Tuning a minibinder against a bacterial TIR-like domain

The target, a bacterial TIR-like domain-containing protein: MATRSRVFSSVDYDNDKNYQNLLRAWNKNPEFEFTWNETSPSEAIDSRNADAIKATLSRMINEATHFLCIVGKSTAKSRWVDWEIRKAIELKKKLVGVKIDRDNTTPNALLNAGASWAMSFSQEAILKALKGV

The starting binder, 88 residues long: MMTMREFVREFAEETRILANAGDAPFTRTIIRSLVEVKASNRNKIELLRVLLEAVKERERRATSRRERREYRRLRRETRRSIRRLERQ

This is the structural model for those sequences.
């Protein structure tokens, strides 16, 4: 069987979860070339379980071939998105960023990290960015 | 394994839910996404008609002039997209 690309998506859950849900809906299209990882987005995480949650996220990111960061207005301020990006870099995943609005601030961890970018939240732009890494 | 017909039905339901839960900028993203989806014009029109009904309901329930104006604009955009696809 041919190896399929698996995408872990990261999002500022409290603000932008609808965009991650839209990606999941797109993933059901039988003509889509990528398999999206069904992942729990970042959210306010109870510190009592932080280590267990990080271990789970590390496993999920490691199983993916691509890491895709959805960049909304507050994404660059999210501590959990920052951690997930740094983990994906450590695990040498192919990095993709998607700007919901082209003017949204790029998370610091993605600067100069070799990421490919979609400058709008469109299926065409995202697929092109995924193929570009 | 999902067929294209099953995908259209499920995507129609998901877009209806998302349009009702989101705001106007997000709904605009959905409209543009439906125009780009890899599907026949017939399937795109079906999906856009589902979205149109959700947009009309949001326009009707809008609680401010700004919100109502945003959804009126989206309703018009959705209708234009449908007409464009019908002419192709």
């Amino acid at each position: 069987m041919a190896t399929r690309s698996r995408v872990f998506s990261s999002v500022d859950y409290d603000n932008d979860k609808n965009y991650q849900n839209l990606l999941r809906a797109w993933n059901k299209n039988p003509e889509f070339e990528f398999t999206w990882n069904e992942t729990s987005p970042s959210e306010a995480i109870d510190s009592r379980n932080a280590d267990a949650i990080k271990a789970t996220l590390s496993r999920m990111i490691n199983e993916a071939t691509h890491f895709l960061c959805i960049v909304g207005k507050s994404t660059a301020k999210s501590r959990w998105v920052d951690w997930e990006i740094r983990k994906a870099i450590e695990l040498k995943k192919k990095l993709v960023g998607v700007k919901i609005d082209r003017d949204n601030t790029t998370p610091n961890a993605l600067l100069n990290a070799g990421a490919s970018w979609a400058m709008s939240f469109s299926q065409e732009a995202i697929l092109k960015a995924l193929k570009g890494v | 394994m999902m067929t294209m017909r099953e995908f259209v039905r499920e995507f129609a339901e998901e877009t209806r839910i998302l349009a009702n839960a989101g705001d106007a900028p997000f709904t605009r993203t959905i409209i543009r996404s439906l125009v780009e989806v890899k599907a026949s014009n017939r399937n795109k029109i079906e999906l856009l008609r589902v979205l149109l009904e959700a947009v009309k309901e949001r326009e009707r329930r809008a609680t401010s002039r700004r919100e109502r104006r945003e959804y009126r604009r989206l309703r018009r955009e959705t209708r234009r997209s449908i007409r464009r696809l019908e002419r192709q």

The site on the target includes a helical stretch bearing N18, Y19, L22, A25, W26 and K28, the loop from N29 to F32, and a second segment from S120 to E124. The binder meets it with helix 1, helix 2 and the loops on either side of them. Structures and outcomes alike are computed: a score from a predicted complex settles each comparison, and nothing is measured at the bench. Each step mutates the current lead, meaning the best binder so far.

1. What does M2W/F11V do to the starting design? Prediction: it is inferior by the score. In the lead, M2 in the binder's opening loop rests on target K28, while F11 in helix 1 covers target A25 and W26. The variant cannot be placed on the target with confidence. Tryptophan adds bulk and valine shortens the reach toward a nonpolar surface, but either could be responsible.

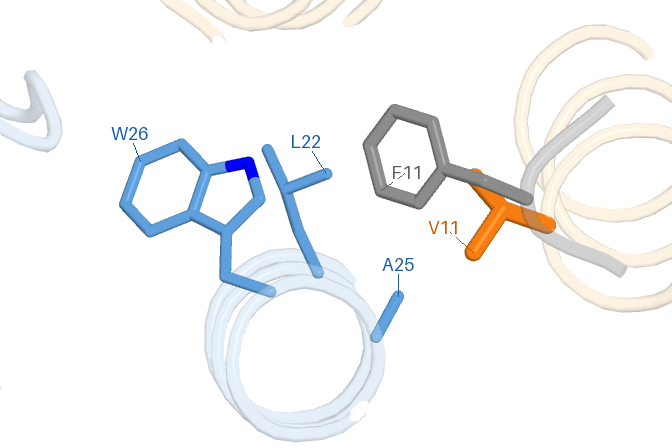
F11V beside target L22, A25 and W26, with the old side chain in gray, the new one in orange and target residues in blue. Here and below, any dashes link polar atoms that lie close in one sampled model; the text goes by what most predictions agree on, which may be fewer bonds.

2. How does F7T/L18Y fare? Prediction: the score finds it far inferior. Both positions lie in helix 1, where binder F7 spans target K28, N29 and P30, and binder L18 touches target L22. No reliable complex emerges. A small, polar threonine probably cannot cover what the ring did, though the larger tyrosine may also fit poorly.

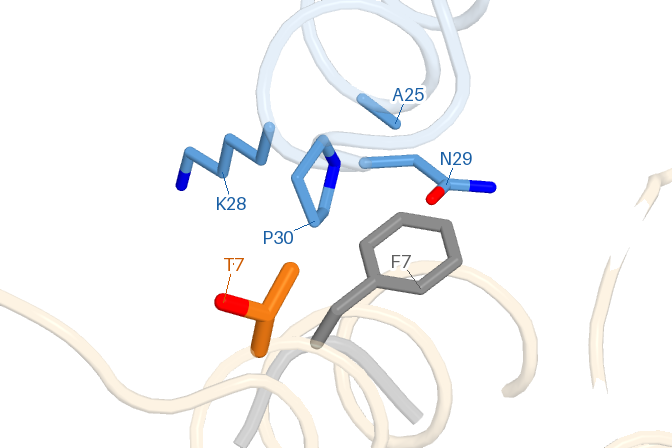
F7T with target A25, K28, N29 and P30.

3. What comes of F7T/F26V/E36K? Prediction: far inferior again, with the binder's placement uncertain. Besides F7, this removes binder F26, the helix 2 ring lying against target N18, Y19 and L22. It also replaces binder E36, which hydrogen bonds to the backbone of target Q123 and E124. Lysine would relieve the like-charge pairing with E124, but any such benefit is hidden in a variant that also sheds both rings.

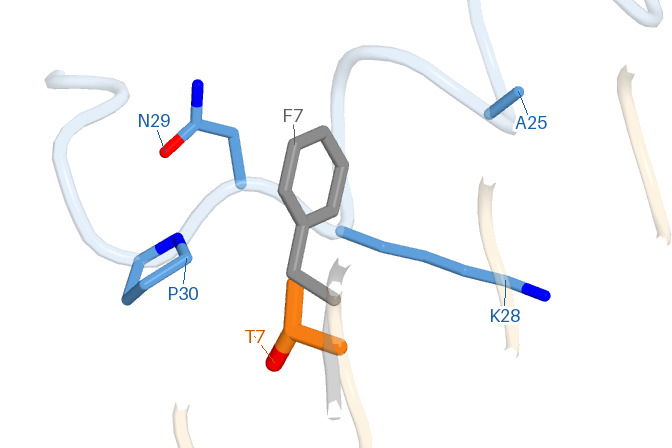
F7T laid onto the earlier design's pose, near target A25, K28, N29 and P30.

4. Where does E10Y/L18M/V37A land? Prediction: it is far superior by the score and becomes the current lead. In helix 1, binder E10 gives up a salt bridge to target K28, and the new tyrosine lies against both K28 and A25. Binder M18 keeps leucine's contact with target L22. In the loop after helix 2, V37 grazed target N29 and Q123, and alanine grazes only Q123. The tyrosine is the most visible change, but this step alone cannot divide the credit.

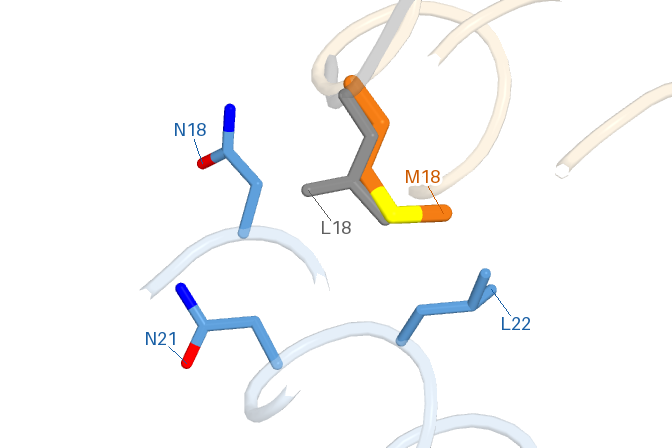
L18M near target N18, N21 and L22.

5. What is the effect of M4I/T29F? Prediction: a large drop, leaving it far inferior to the lead. Binder M4, in helix 1, normally lies on target P30 and E31, and binder T29, in helix 2, meets target Y19 and F121. The variant has no dependable docked structure. Branched isoleucine may fit the loop badly, or phenylalanine may crowd the target's rings.

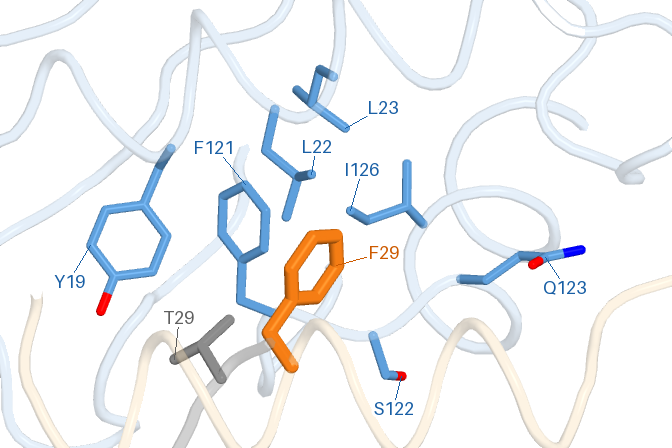
T29F among target Y19, L22, L23, F121, S122, Q123 and I126.

6. How does M1F/F26M compare? Prediction: by the score, it is far inferior. Binder M1 only brushes target P30 in the lead, whereas binder F26 sits against target N18, Y19 and L22. With the two mutations together, the binding arrangement becomes uncertain, so contacts cannot show whether the added ring or the missing one matters more.

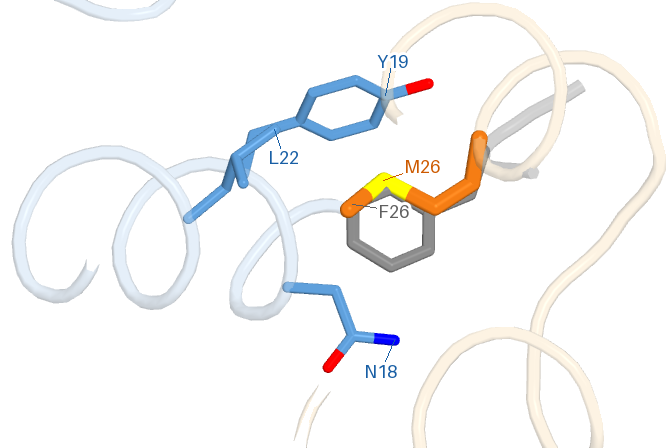
F26M facing target N18, Y19 and L22.

7. What happens with F7W alone? Prediction: it is superior, and the tryptophan is carried forward. Binder W7 keeps phenylalanine's contacts with target K28, N29 and P30 and adds a hydrogen bond to the backbone of target A25. The indole offers a broad face together with an NH donor, which plausibly suits the end of a target helix, where backbone carbonyls tend to be available.

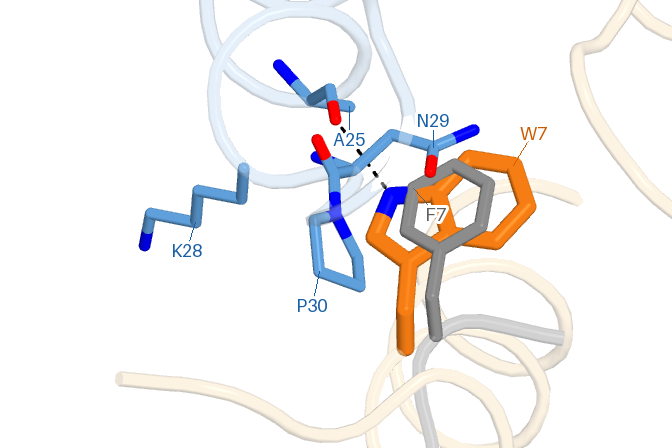
F7W alongside target A25, K28, N29 and P30.

8. What does K38L do in the loop after helix 2? Prediction: the score rates it inferior. Binder K38 lay against target E31 and made a backbone hydrogen bond to target N29, but leucine merely skims N29. Binder S33 also loses its hydrogen bonds to target W26 and Q123. New packing, of binder I30 on target L22 and binder A37 on target Q123, apparently does not compensate.

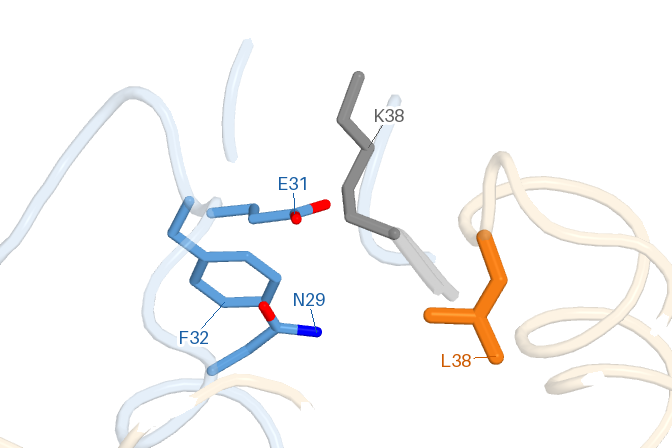
K38L near target N29, E31 and F32.

9. How does the pair T3L/M4L perform? Prediction: it is inferior to the current lead. Locally little changes, as binder position 3 still grazes target P30 and L4 still lies on target P30 and E31. The losses are elsewhere: binder M2 leaves target K28, binder K38 leaves target E31, and binder S33 drops its backbone hydrogen bond to target Q123. That suggests a small shift in how the binder sits.

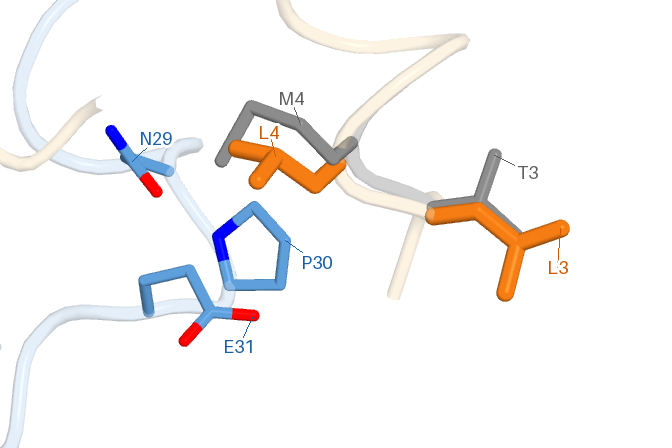
M4L and T3L beside target N29, P30 and E31.

10. What about M4K? Prediction: inferior by the score. The binder's new lysine forms a salt bridge with target E31 but loses methionine's contact with target P30. Binder K38 lets go of target N29 and E31, and the backbone bond from binder S33 to target Q123 disappears. An exposed charge pair seems a poor trade for the fit that methionine provides.

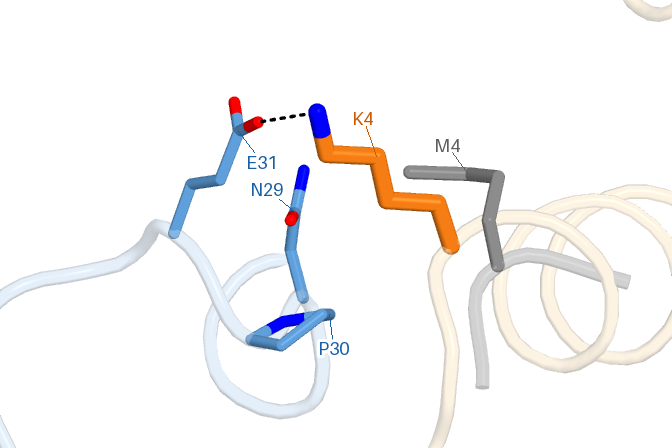
M4K with target N29, P30 and E31.

11. How does A37K change things? Prediction: the variant is inferior. Where binder A37 grazed target Q123, lysine also reaches target W26 and N29, but touches all of them only lightly. Its neighbor, binder K38, loses its hold on target N29 and E31, and binder E36 comes close to the like-charged target E124. The longer side chain may displace the loop without finding a partner of its own.

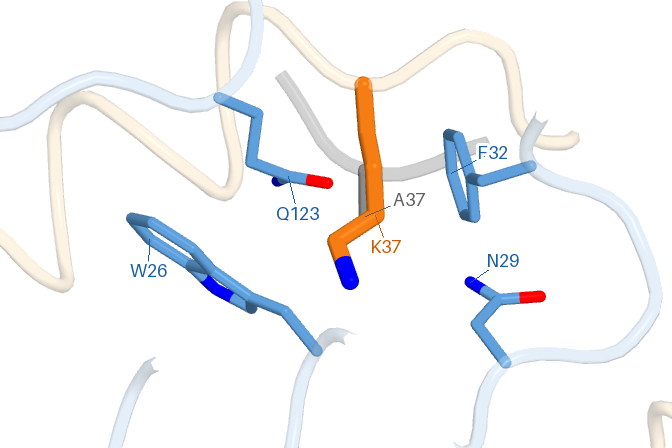
A37K near target W26, N29, F32 and Q123.

12. What follows from F11G/R32Y/A37S? Prediction: it scores as far inferior, and no trustworthy complex is found. In the lead, binder F11 covers target L22, A25 and W26, while binder R32 in helix 2 and A37 just brush target S122 and Q123, respectively. Glycine is the natural suspect, since it removes the side chain and tends to weaken helices, but it is not tested alone.

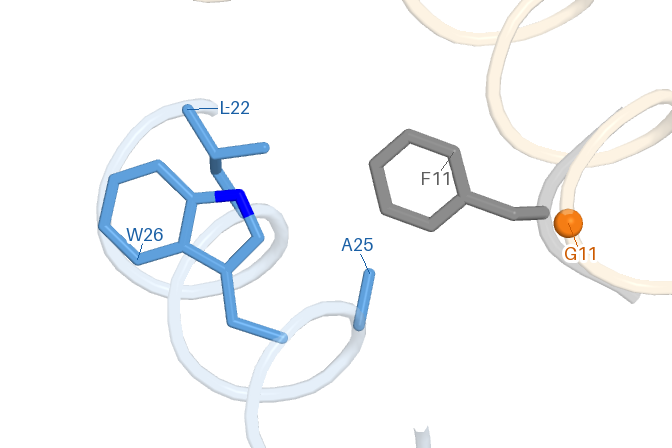
F11G opposite target L22, A25 and W26.

13. Where does F26G/K38E stand? Prediction: far inferior to the lead. Glycine strips away the binder ring that met target N18, Y19 and L22. Glutamate puts a negative charge where binder K38 lay against target E31, itself acidic. Lost packing and repulsion are both reasonable explanations, and without a convincing docked model neither can be confirmed.

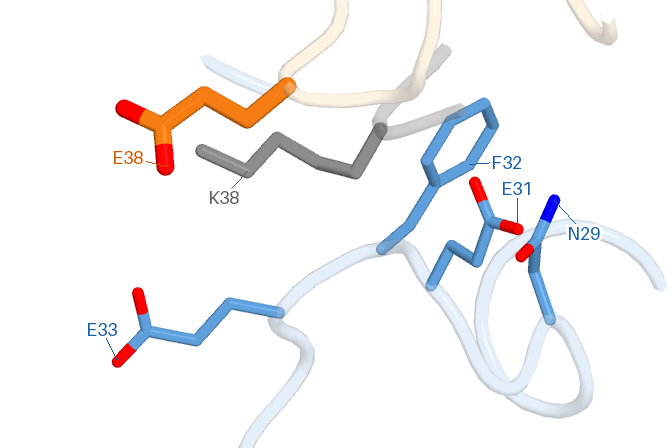
K38E near target N29, E31, F32 and E33.

14. What does F26M/R32E bring? Prediction: the score marks it inferior. This time binder M26 is modelled in place, touching target N18, Y19 and L22 as phenylalanine did. Binder E32 has no consistent target contact, where arginine had brushed S122. Flexible methionine may fill the patch less well than a flat ring, although the charge reversal could also contribute.

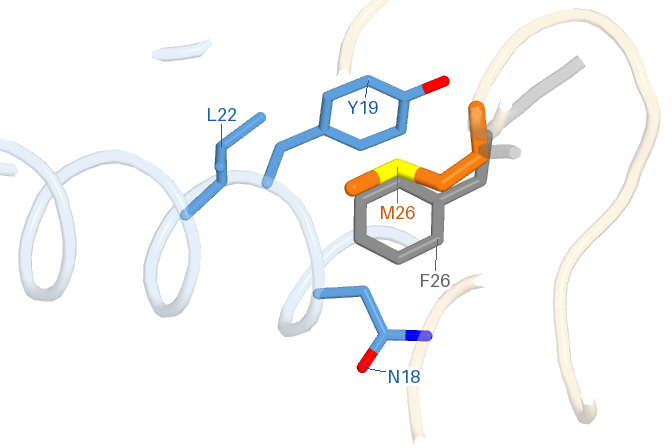
F26M against target N18, Y19 and L22.

15. What is the result of M4W? Prediction: it is far inferior by the score. Binder W4 keeps contact with target E31 but leaves target P30, and binder K38 loses target N29 and E31. Contacts appear between binder W7 and target F32, binder M18 and target N21, and binder I30 and target L22. The bulky ring probably reseats the binder, though the contacts alone do not explain so large a drop.

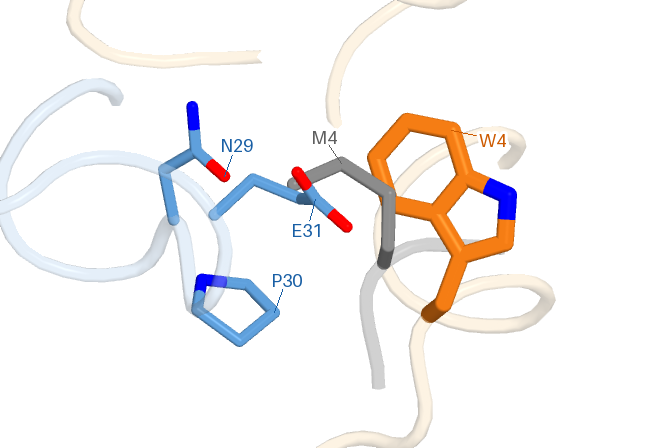
M4W beside target N29, P30 and E31.

16. How does helix 1 respond to W7L/F11L? Prediction: the design is far inferior, with no well-defined position on the target. Leucine cannot make binder W7's hydrogen bond to target A25, and it offers less surface to target K28, N29 and P30. It also replaces binder F11 over target L22, A25 and W26. Being hydrophobic is apparently not enough for at least one of these positions.

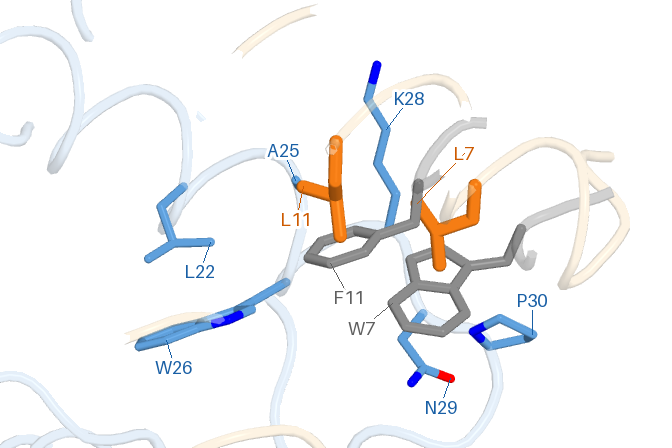
W7L and F11L laid onto the earlier design's pose, with target L22, A25, W26, K28, N29 and P30.

17. What happens when Y10E restores the starting residue? Prediction: the score judges it far inferior. Binder E10 regains its salt bridge to target K28, and binder E14 forms one too, but the ring's packing on target A25 and K28 is gone. Binder S33 and K38 lose their backbone hydrogen bonds, K38 leaves target E31, and binder M18 and I30 pick up target N21 and L22. This single mutation isolates the value of Y10, and suggests that covering K28 is worth more here than pairing with its charge.

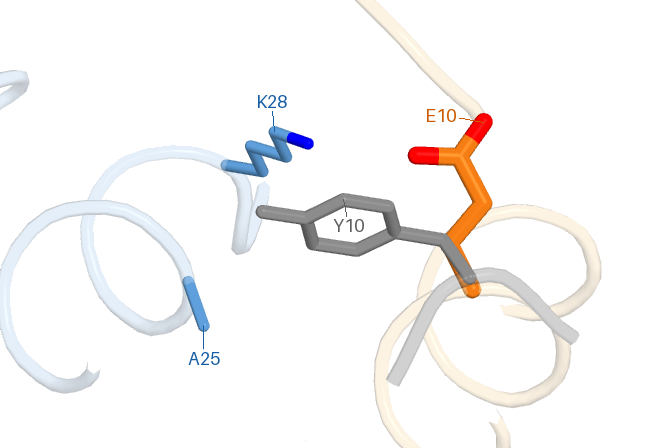
Y10E next to target A25 and K28.

18. How does F11M/K38P turn out? Prediction: it is superior and takes over as the current lead. Binder M11 touches only target A25, giving up phenylalanine's contacts with L22 and W26. Binder P38 lacks the earlier backbone hydrogen bond but nestles against target N29, E31 and F32, and binder R32 now rests on target S122. Proline's compact, rigid ring may fit this loop in a way leucine did not, but neither mutation is tested separately.

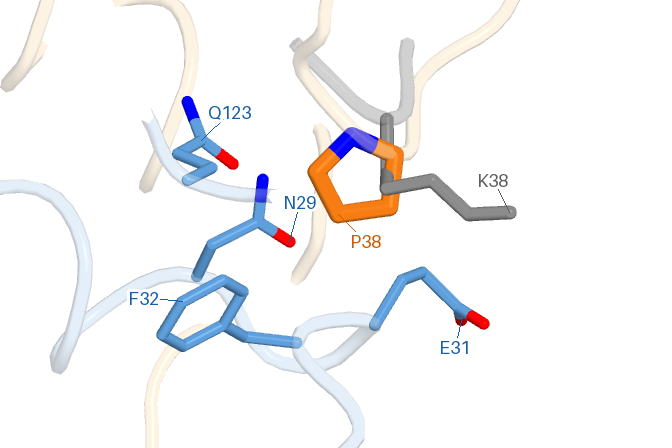
K38P with target N29, E31, F32 and Q123.

19. What difference does M2L make? Prediction: it is about level by the score, so the lead keeps methionine. Binder L2 lies on target K28 just as M2 does. Either nonpolar side chain seems adequate against the hydrocarbon part of that lysine.

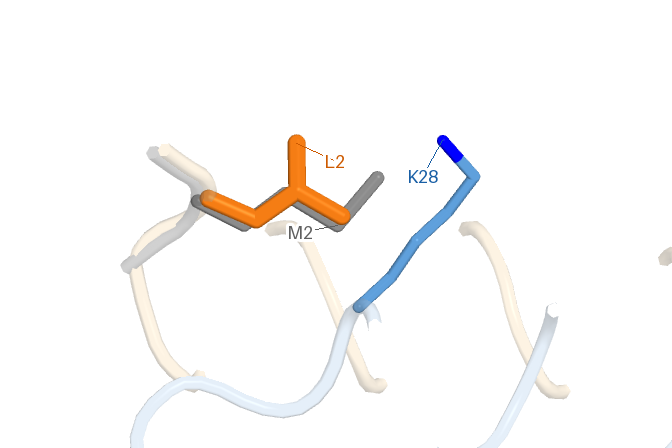
M2L beside target K28.

The best design is the lead from step 18, carrying F7W/E10Y/F11M/L18M/V37A/K38P. It is far superior to the start by the score, and its interface is predicted with confidence.

Its sequence: MMTMREWVRYMAEETRIMANAGDAPFTRTIIRSLVEAPASNRNKIELLRVLLEAVKERERRATSRRERREYRRLRRETRRSIRRLERQ

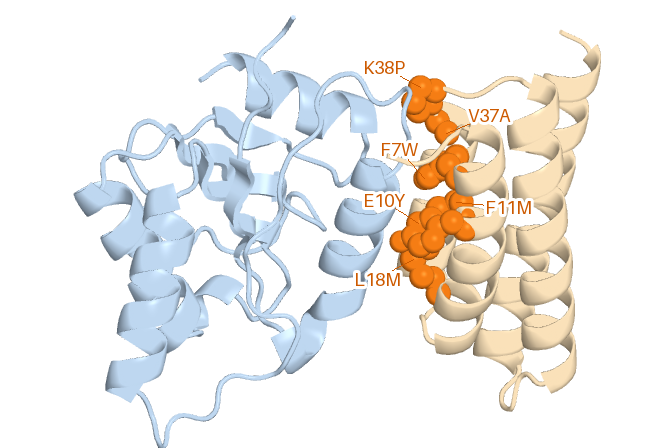
The whole final complex, with the target in pale blue, the binder in pale orange and side chains that differ from the start as orange spheres.

So what does this target want? The predictions favor aromatic cover from A25 to P30 on the target. The clearest evidence is for tryptophan at binder position 7, which packs and hydrogen bonds to the backbone, and tyrosine at position 10, which lies over target A25 and K28. At position 4, against target P30 and E31, methionine outscores lysine and tryptophan, and the variants carrying leucine or isoleucine also fall behind.

The modelled interface also rests on binder F26, against target N18, Y19 and L22, and on binder S33, which hydrogen bonds to target W26 and Q123. Every variant replacing F26 is inferior, though always with other mutations present. Methionines at binder positions 11 and 18 and proline at 38 belong to favored combinations, without individual proof. Position 37 does better with alanine than with lysine, and position 2 accepts methionine or leucine.

The predictions argue against trading packing for salt bridges to target K28 or E31, adding bulk at binder position 4, shrinking the rings at 7 and 26, and mutations that pull the loop after helix 2 away from target N29 and E31.